# Reading a minibinder's interface with a bacterial integrase

The target is an integrase from Gammaproteobacteria, possibly a single domain of the full protein. Its site spans several helices and adjoining loops, with both hydrophobic surfaces and positively charged patches. All structures and binding effects described here are computed, not measured.

Target sequence: MAEYASEMRLYDPETQERLYLDAGERERFLEAADRLESRKHCLLCEVVHWTGCRISEALELTPRRIDVEKRVIRYRTIKKRKYTRQGELKAPVFRDVPISKELARSLDMCFGVRKARKDRKGLDNPLWHNKSDPKRPVARTTGWRIIKRALDAAKIEGPQATAKGLRHGYAVAMILGGMEVRILKDRLGHESADTTAIYLQVVGEEAHKLDGDAWKKANESWV

Starting minibinder, 65 residues: LSEPSRRFLRQLAAQLRAQGKSEAEVARLVLGFAVILLDLEEDEGSPDDRVDRRMEAGEDDDDDD

This is the structural model for those sequences.
């Protein structure tokens, strides 16, 4: 499975280079992130790595969006299209992504998440904010530069050496690790990708075998 | 979804079947990679994708430390 995944042609069609981080690269990225001088920068790298979010989504995080006790981060899903077919601005969409106890604790220790929520002070201030205005998040390019520093330190070079490569490396790891497709869609913020039509186009005649196998099992199962 | 992506998914399905995976496992993996490929294709030209390209070119337009 892992060897086939590395051959799966999630590659740049012109250069044939892989477009996501593989397991070894993800491990090296985390090790390099731990060596960054700034703890806040290290945690940005970890958040992107462990949750597969877009960099823009991570940079919007505030104490309100992190539930340390439930170990959940709430992201506002960044959409490519801002408007409906009728030209109306789309309503914000959110998703909850679970995180480890260790990551939740690290975020709380570094940014005072629970204190901000208890005191109702700074609750909507970005974790990674402009130096002169704590209500303004750092620019996307600043966030990208932080990620790139860890990638460079990890000696990860090529088209996969991006925040996008981290996100898709997360997605590949999750699906190979057994995550259900519906859950993966939710983690990536895909609200209604039509994957059923793609499945039928891809598997053709073998799609009918899936139904037939289910009927056979239902008729033969006595529980 | 592009034709190269569809060709990849067909090859994946065939290889998983050759490994003896059940049709349910084939469906899960093929659909999962379809989601990933859609995310990759939809992200082309997005704000985050443009930042990635700009930073590859060495631009630094941020006044934040």
């Amino acid at each position: 499975m892992a060897e086939y995944a590395s051959e799966m042609r999630l590659y740049d069609p012109e250069t044939q280079e892989r477009l996501y981080l593989d397991a070894g690269e993800r491990e090296r990225f985390l090790e390099a992130a731990d060596r960054l001088e700034s703890r806040k920068h290290c945690l940005l790298c970890e958040v992107v790595h462990w949750t597969g979010c877009r960099i823009s989504e991570a940079l919007e995080l505030t104490p309100r969006r992190i539930d340390v006790e439930k170990r959940v981060i709430r992201y506002r899903t960044i959409k490519k299209r801002k408007y409906t077919r009728q030209g109306e601005l789309k309503a914000p969409v959110f998703r909850d992504v679970p995180i480890s106890k260790e990551l939740a604790r690290s975020l709380d220790m570094c940014f005072g998440v629970r204190k901000a929520r208890k005191d109702r002070k700074g609750l909507d201030n970005p974790l990674w904010h402009n130096k002169s205005d704590p209500k303004r998040p750092v620019a996307r390019t600043t966030g990208w530069r932080i990620i790139k520093r860890a990638l460079d330190a990890a000696k990860i070079e090529g088209p996969q050496a991006t925040a996008k490569g981290l996100r898709h490396g997360y997605a590949v790891a999750m699906i190979l690790g057994g995550m259900e497709v519906r859950i993966l869609k939710d983690r990536l913020g895909h609200e209604s990708a039509d994957t059923t039509a793609i499945y039928l186009q891809v598997v053709g005649e073998e799609a009918h075998k899936l139904d037939g196998d289910a009927w056979k099992k239902a008729n033969e199962s006595w529980v | 979804l592009s034709e190269p992506s569809r060709r990849f998914l067909r090859q994946l399905a065939a290889q998983l079947r050759a490994q003896g995976k059940s049709e349910a496992e084939v469906a899960r993996l093929v659909l999962g990679f379809a989601v990933i490929l859609l995310d990759l294709e939809e992200d082309e030209g997005s704000p985050d994708d443009r930042v990635d390209r700009r930073m590859e070119a060495g631009e630094d337009d941020d006044d934040d430390d």

The binder's first helix lies against target M8, R9 and V202. Its second crosses target H168, I175 and Y199, and its third sits beside target W144 and K164. Each variant is compared with its parent, the best design so far.

## The third helix and the first

D52E lengthens a third-helix aspartate that hydrogen-bonds to target W144. Relative to the parent, it is predicted to bind better, and it is carried forward. The glutamate rests against target W144 and T162 and forms a salt bridge with K164. Its extra methylene probably brings the negative charge within reach of the lysine.

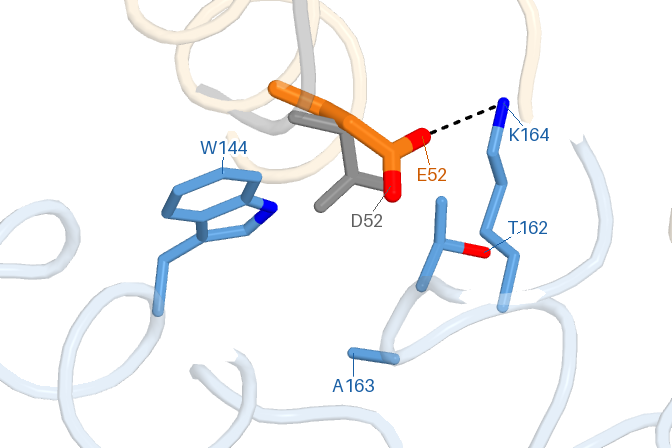
D52E, with the old side chain in gray, the new one in orange, and target W144, T162, A163 and K164 in blue. In every panel, a dashed line is a polar contact in that particular model; the discussion ignores those that don't recur across predictions.

L12P replaces a first-helix leucine that only grazes target Y4. In this binder, the substitution reduces predicted binding. The proline makes no lasting contact with the target. Since the leucine touches so little, the likelier cost is to the helix: proline lacks the amide hydrogen needed for helical hydrogen bonding.

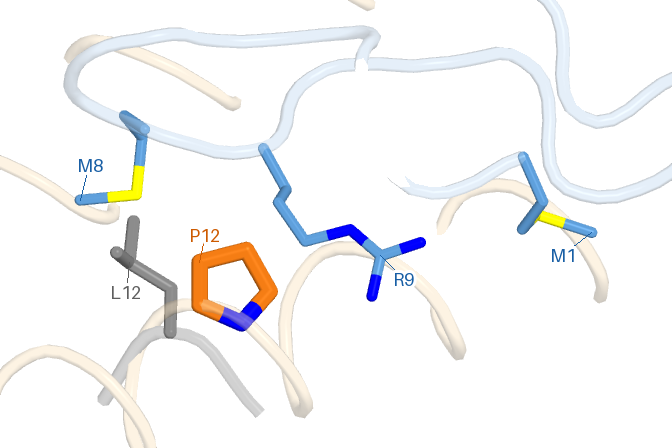
L12P beside target M1, M8 and R9.

## Around the acidic loop

E42A and D49V remove acids on either side of the loop joining the second and third helices. Binder E42 hydrogen-bonds to target H190, and binder D49 pairs with target K164. Computationally, this variant compares unfavorably with the parent. Both new side chains merely brush those partners, and binder D43 also loses its salt bridge to K164. Lost polar interactions plausibly explain the result, though neither substitution is tested alone.

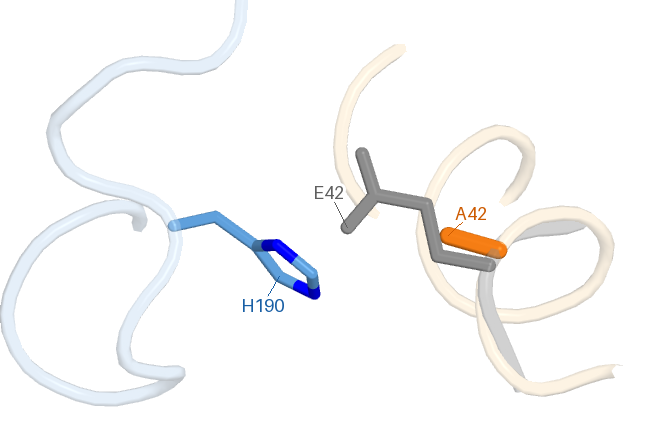
E42A beside target H190.

E44A trims a loop glutamate whose side chain pairs with target R9 and whose backbone hydrogen-bonds to target K80. It is expected to bind about as well as the parent, which stays in place. Alanine keeps the backbone bond and gives up the salt bridge, suggesting that this charge pair contributes little.

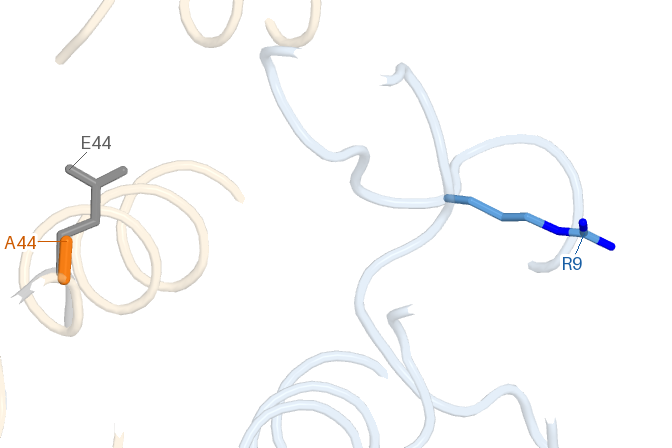
E44A beside target R9.

E44A returns alongside M55F and E56F in the third helix. Binder M55 touches target T141, W144 and R145, while binder E56 scarcely reaches target T162. Together, the substitutions boost predicted binding, and all three are carried forward.

The binder settles into a different position, with its A44 no longer holding the target. Binder F55 lies against target W144, R145 and K148. Binder F56 nestles among target W144, I147, K148, L151, A161, T162 and A163, and its backbone hydrogen-bonds to K148. Filling this largely nonpolar pocket with an aromatic ring is an attractive explanation, but the gain belongs to the combination.

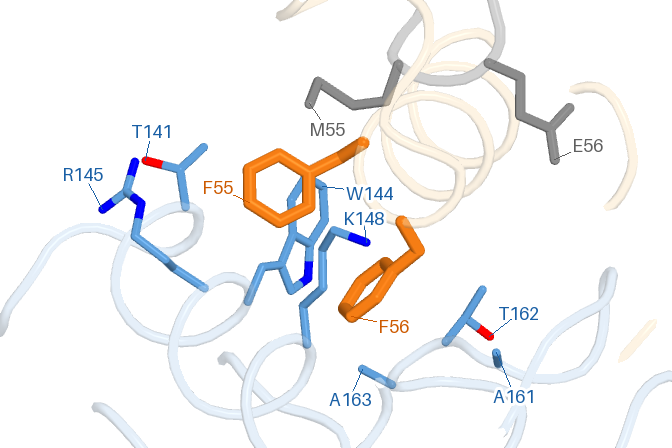
E56F and M55F near target W144, R145, K148 and T162, with the old binder laid onto the new pose.

## Contacts across the three helices

R10M replaces a first-helix arginine that leans on target V202. Computationally, the variant binds comparably to the parent and is not kept. Methionine touches the same valine, so the contact probably depends on the side chain's nonpolar length more than its charge.

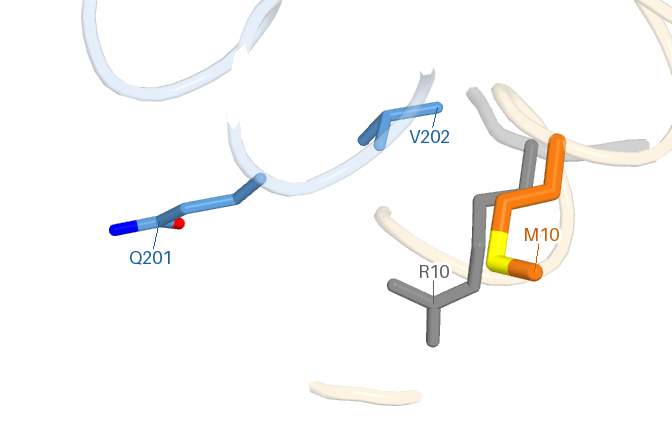
R10M beside target Q201 and V202.

R10F, A34H and E52I change all three helices. Binder R10 touches target V202, and binder A34 grazes target I198. Binder E52 lies against target W144, pairs with K164 and hydrogen-bonds to the backbone of A163 and K164. Relative to the parent, this variant is predicted to bind far worse.

The binder moves, placing F10 against target Q201 and V202, H34 against target T195 and I198, and I52 against target W144 and T162. Isoleucine cannot reproduce the glutamate's polar bonds, a likely cost, although the bulkier residues at 10 and 34 may contribute.

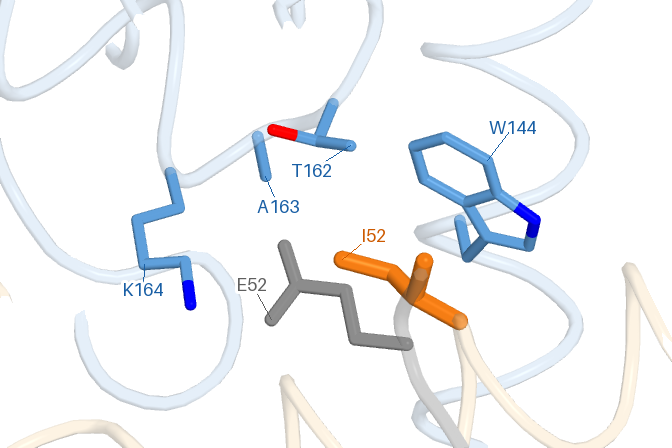
E52I among target W144, T162, A163 and K164.

R17K, I36H and F55M come together. Binder R17 touches target E206; binder I36 meets target H168, A171 and V172; binder F55 covers target W144, R145 and K148. The combination sharply reduces predicted binding. The variant cannot be placed reliably on the target, so there are no new contacts to explain the loss or single out a substitution.

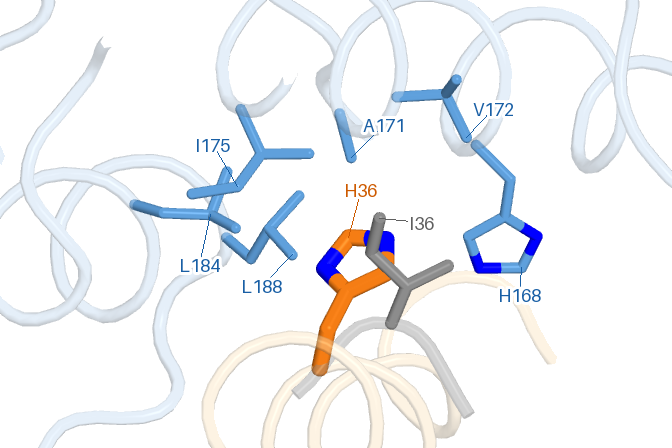
I36H near target H168, A171 and V172, with the variant laid onto the parent's pose.

Q19H, L37M and D49E also span the three helices. Binder Q19 and L37 have no persistent target partner in this parent, while binder D49 pairs with target K164. Computationally, the variant compares unfavorably with the parent. Binder H19 reaches target Y4 and binder M37 remains unengaged, while binder E49 only skims the lysine. The lost salt bridge may be responsible: a longer acid keeps its charge but can put it in a less useful place.

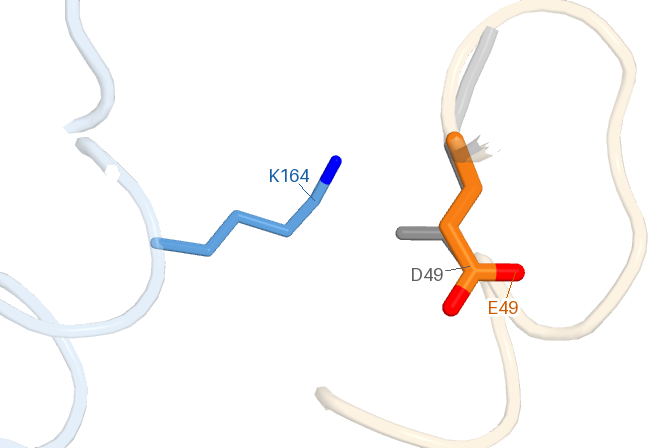
D49E beside target K164.

L31Q and V51R replace two hydrophobic residues. Binder L31, in the second helix, touches target V181, T195 and Y199, and binder V51, in the third, touches target W144. The pair is predicted to bind better than the parent, and both are carried forward.

Glutamine keeps the leucine's neighbors and adds hydrogen bonds to target T195 and T196. Arginine stays against target W144 but approaches the like charge of R140. The new hydrogen bonds may outweigh that repulsion, though the two effects are not separated.

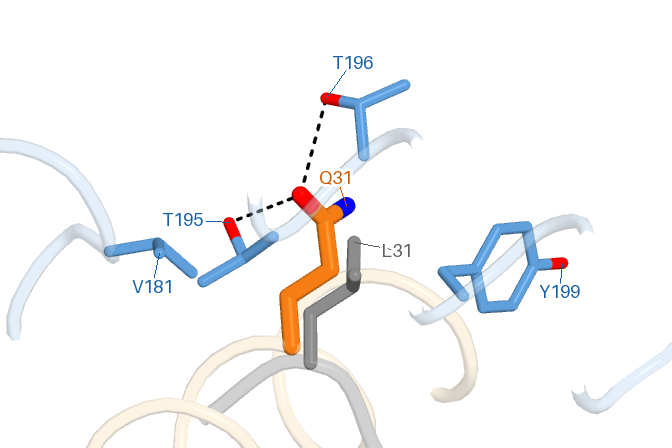
L31Q among target V181, T195, T196 and Y199.

## The face of the first helix

R10L revisits the binder arginine beside target V202. It leaves predicted binding essentially unchanged and is not adopted. Leucine maintains the valine contact, as methionine does, which again suggests that a nonpolar surface suffices here.

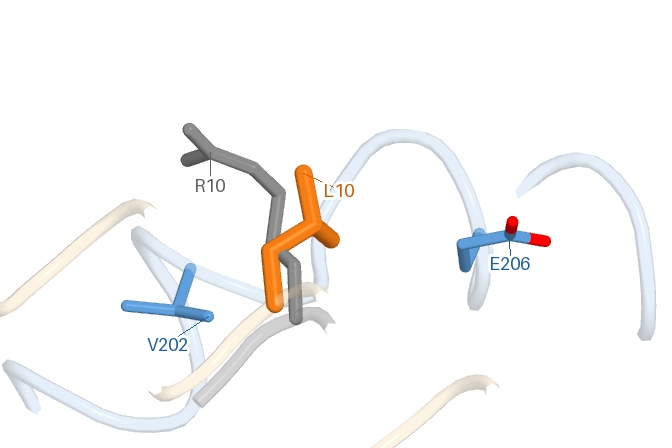
R10L near target V202 and E206.

F8M replaces a binder phenylalanine lying across target M8, R9 and L10. Computationally, the variant is on a par with the parent, which is retained. The methionine meets target L10 and Y11, apparently trading one set of contacts for another of similar value.

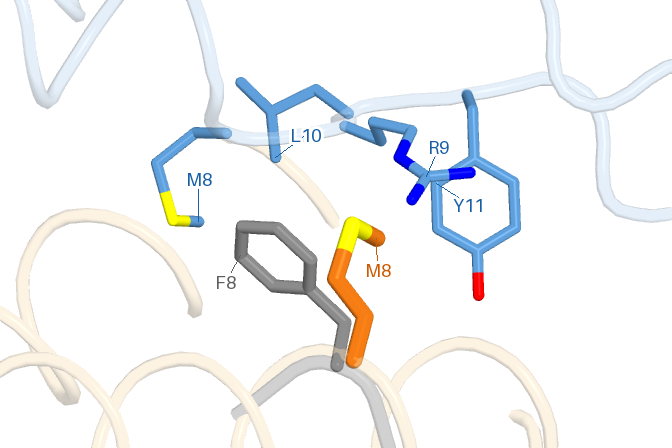
F8M beside target M8, R9, L10 and Y11.

## The central helix and its flanks

I36H, now alone, replaces the second-helix isoleucine seated among target L10, H168, A171 and V172. Relative to the parent, it is expected to bind far worse. The histidine sits against target A171, L188 and H190, hydrogen-bonding to the last, and the binder is displaced. A polar ring probably fits this mostly hydrophobic seat too poorly for a new hydrogen bond to compensate. This may also explain the earlier variant containing I36H.

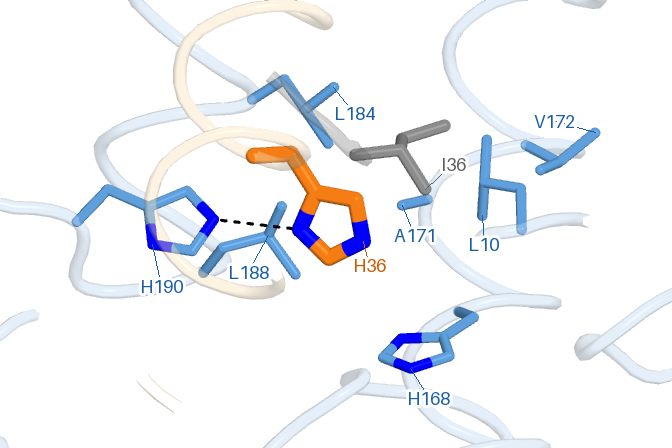
I36H among target L10, H168, A171, V172, L188 and H190.

R6L, L37M and E52R are combined. Binder R6 brushes target Q201 and V202, and binder L37 now touches target L10. Binder E52 contacts target W144, T162 and K164 and hydrogen-bonds to the backbone of A163 and K164. These substitutions greatly reduce modelled binding.

Contacts at binder positions 6 and 37 change little, but R52 finds no stable partner and the binder repositions. Charge reversal beside a target lysine is the likeliest cause, though it is not isolated.

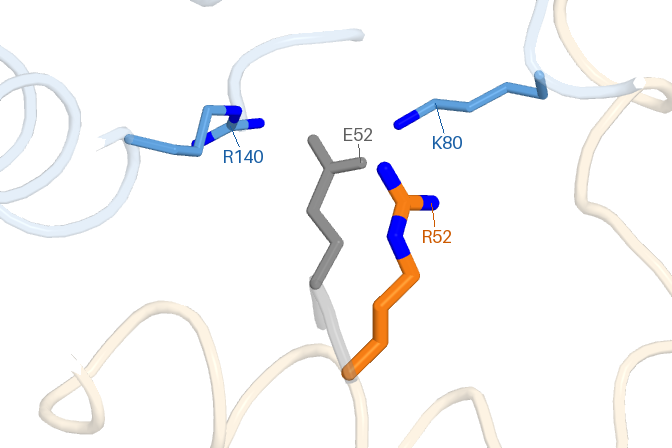
E52R with target K80 and R140, the old binder laid onto the new pose.

D39E lengthens a second-helix aspartate that forms salt bridges with target R54 and R167 and hydrogen bonds with H168 and H190. Computationally, it compares very unfavorably with the parent. Glutamate keeps the bridge to target R167 and still touches H190, but loses the R54 bridge and the hydrogen bonds. This network appears to need the shorter reach of aspartate.

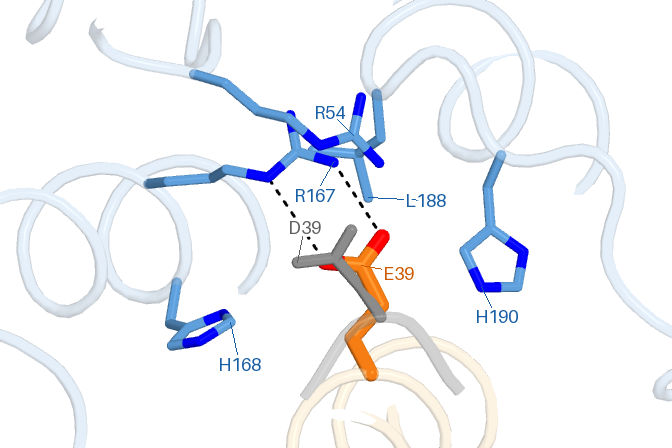
D39E among target R54, R167, H168 and H190.

V35I, F55A and F56A enlarge one side chain and shorten two. Binder V35 touches target L184, K185 and H190, while the phenylalanines cover the surface around target W144 and K148. The variant is predicted to bind far worse than the parent. Isoleucine keeps the valine's contacts and adds target T195, whereas binder A55 loses its hold and A56 only grazes target K148. Lost aromatic packing probably dominates, though a cost from V35I cannot be excluded.

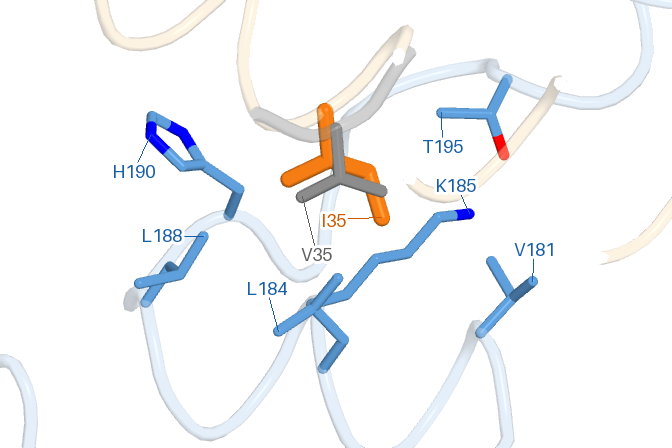
V35I among target L184, K185, H190 and T195.

## The whole interface

The best design carries L31Q, E44A, V51R, D52E, M55F and E56F. It is predicted to bind far better than the starting design, with a confidently modelled interface.

Final sequence: LSEPSRRFLRQLAAQLRAQGKSEAEVARLVQGFAVILLDLEEDAGSPDDRRERRFFAGEDDDDDD

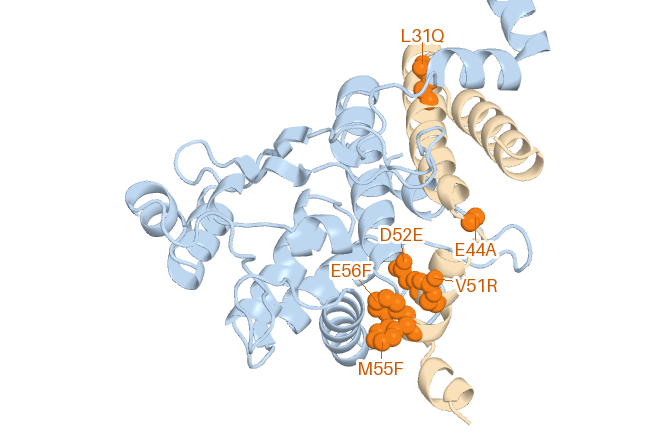
The final complex, with the target in pale blue, the binder in pale orange, and side chains that differ from the start as orange spheres.

In the binder's second helix, the predictions favor an aliphatic I36 against target A171 and V172, and a short, acidic D39 between target R54 and R167. In the third, they favor the longer acid, glutamate, at 52 beside target K164. Single substitutions support each of these preferences.

Combined substitutions suggest aromatic residues at binder positions 55 and 56 around target W144 and K148, a hydrogen-bonding glutamine at 31 by target T195 and T196, and the original acids at 42 and 49. Binder positions 8, 10 and 44 tolerate the single changes tried.

The predictions disfavor proline within the first helix, histidine at 36, and combinations that remove the acid at 52 or strip the rings from 55 and 56. They also argue against treating aspartate and glutamate as interchangeable, since on this target an acid's reach appears to matter along with its charge.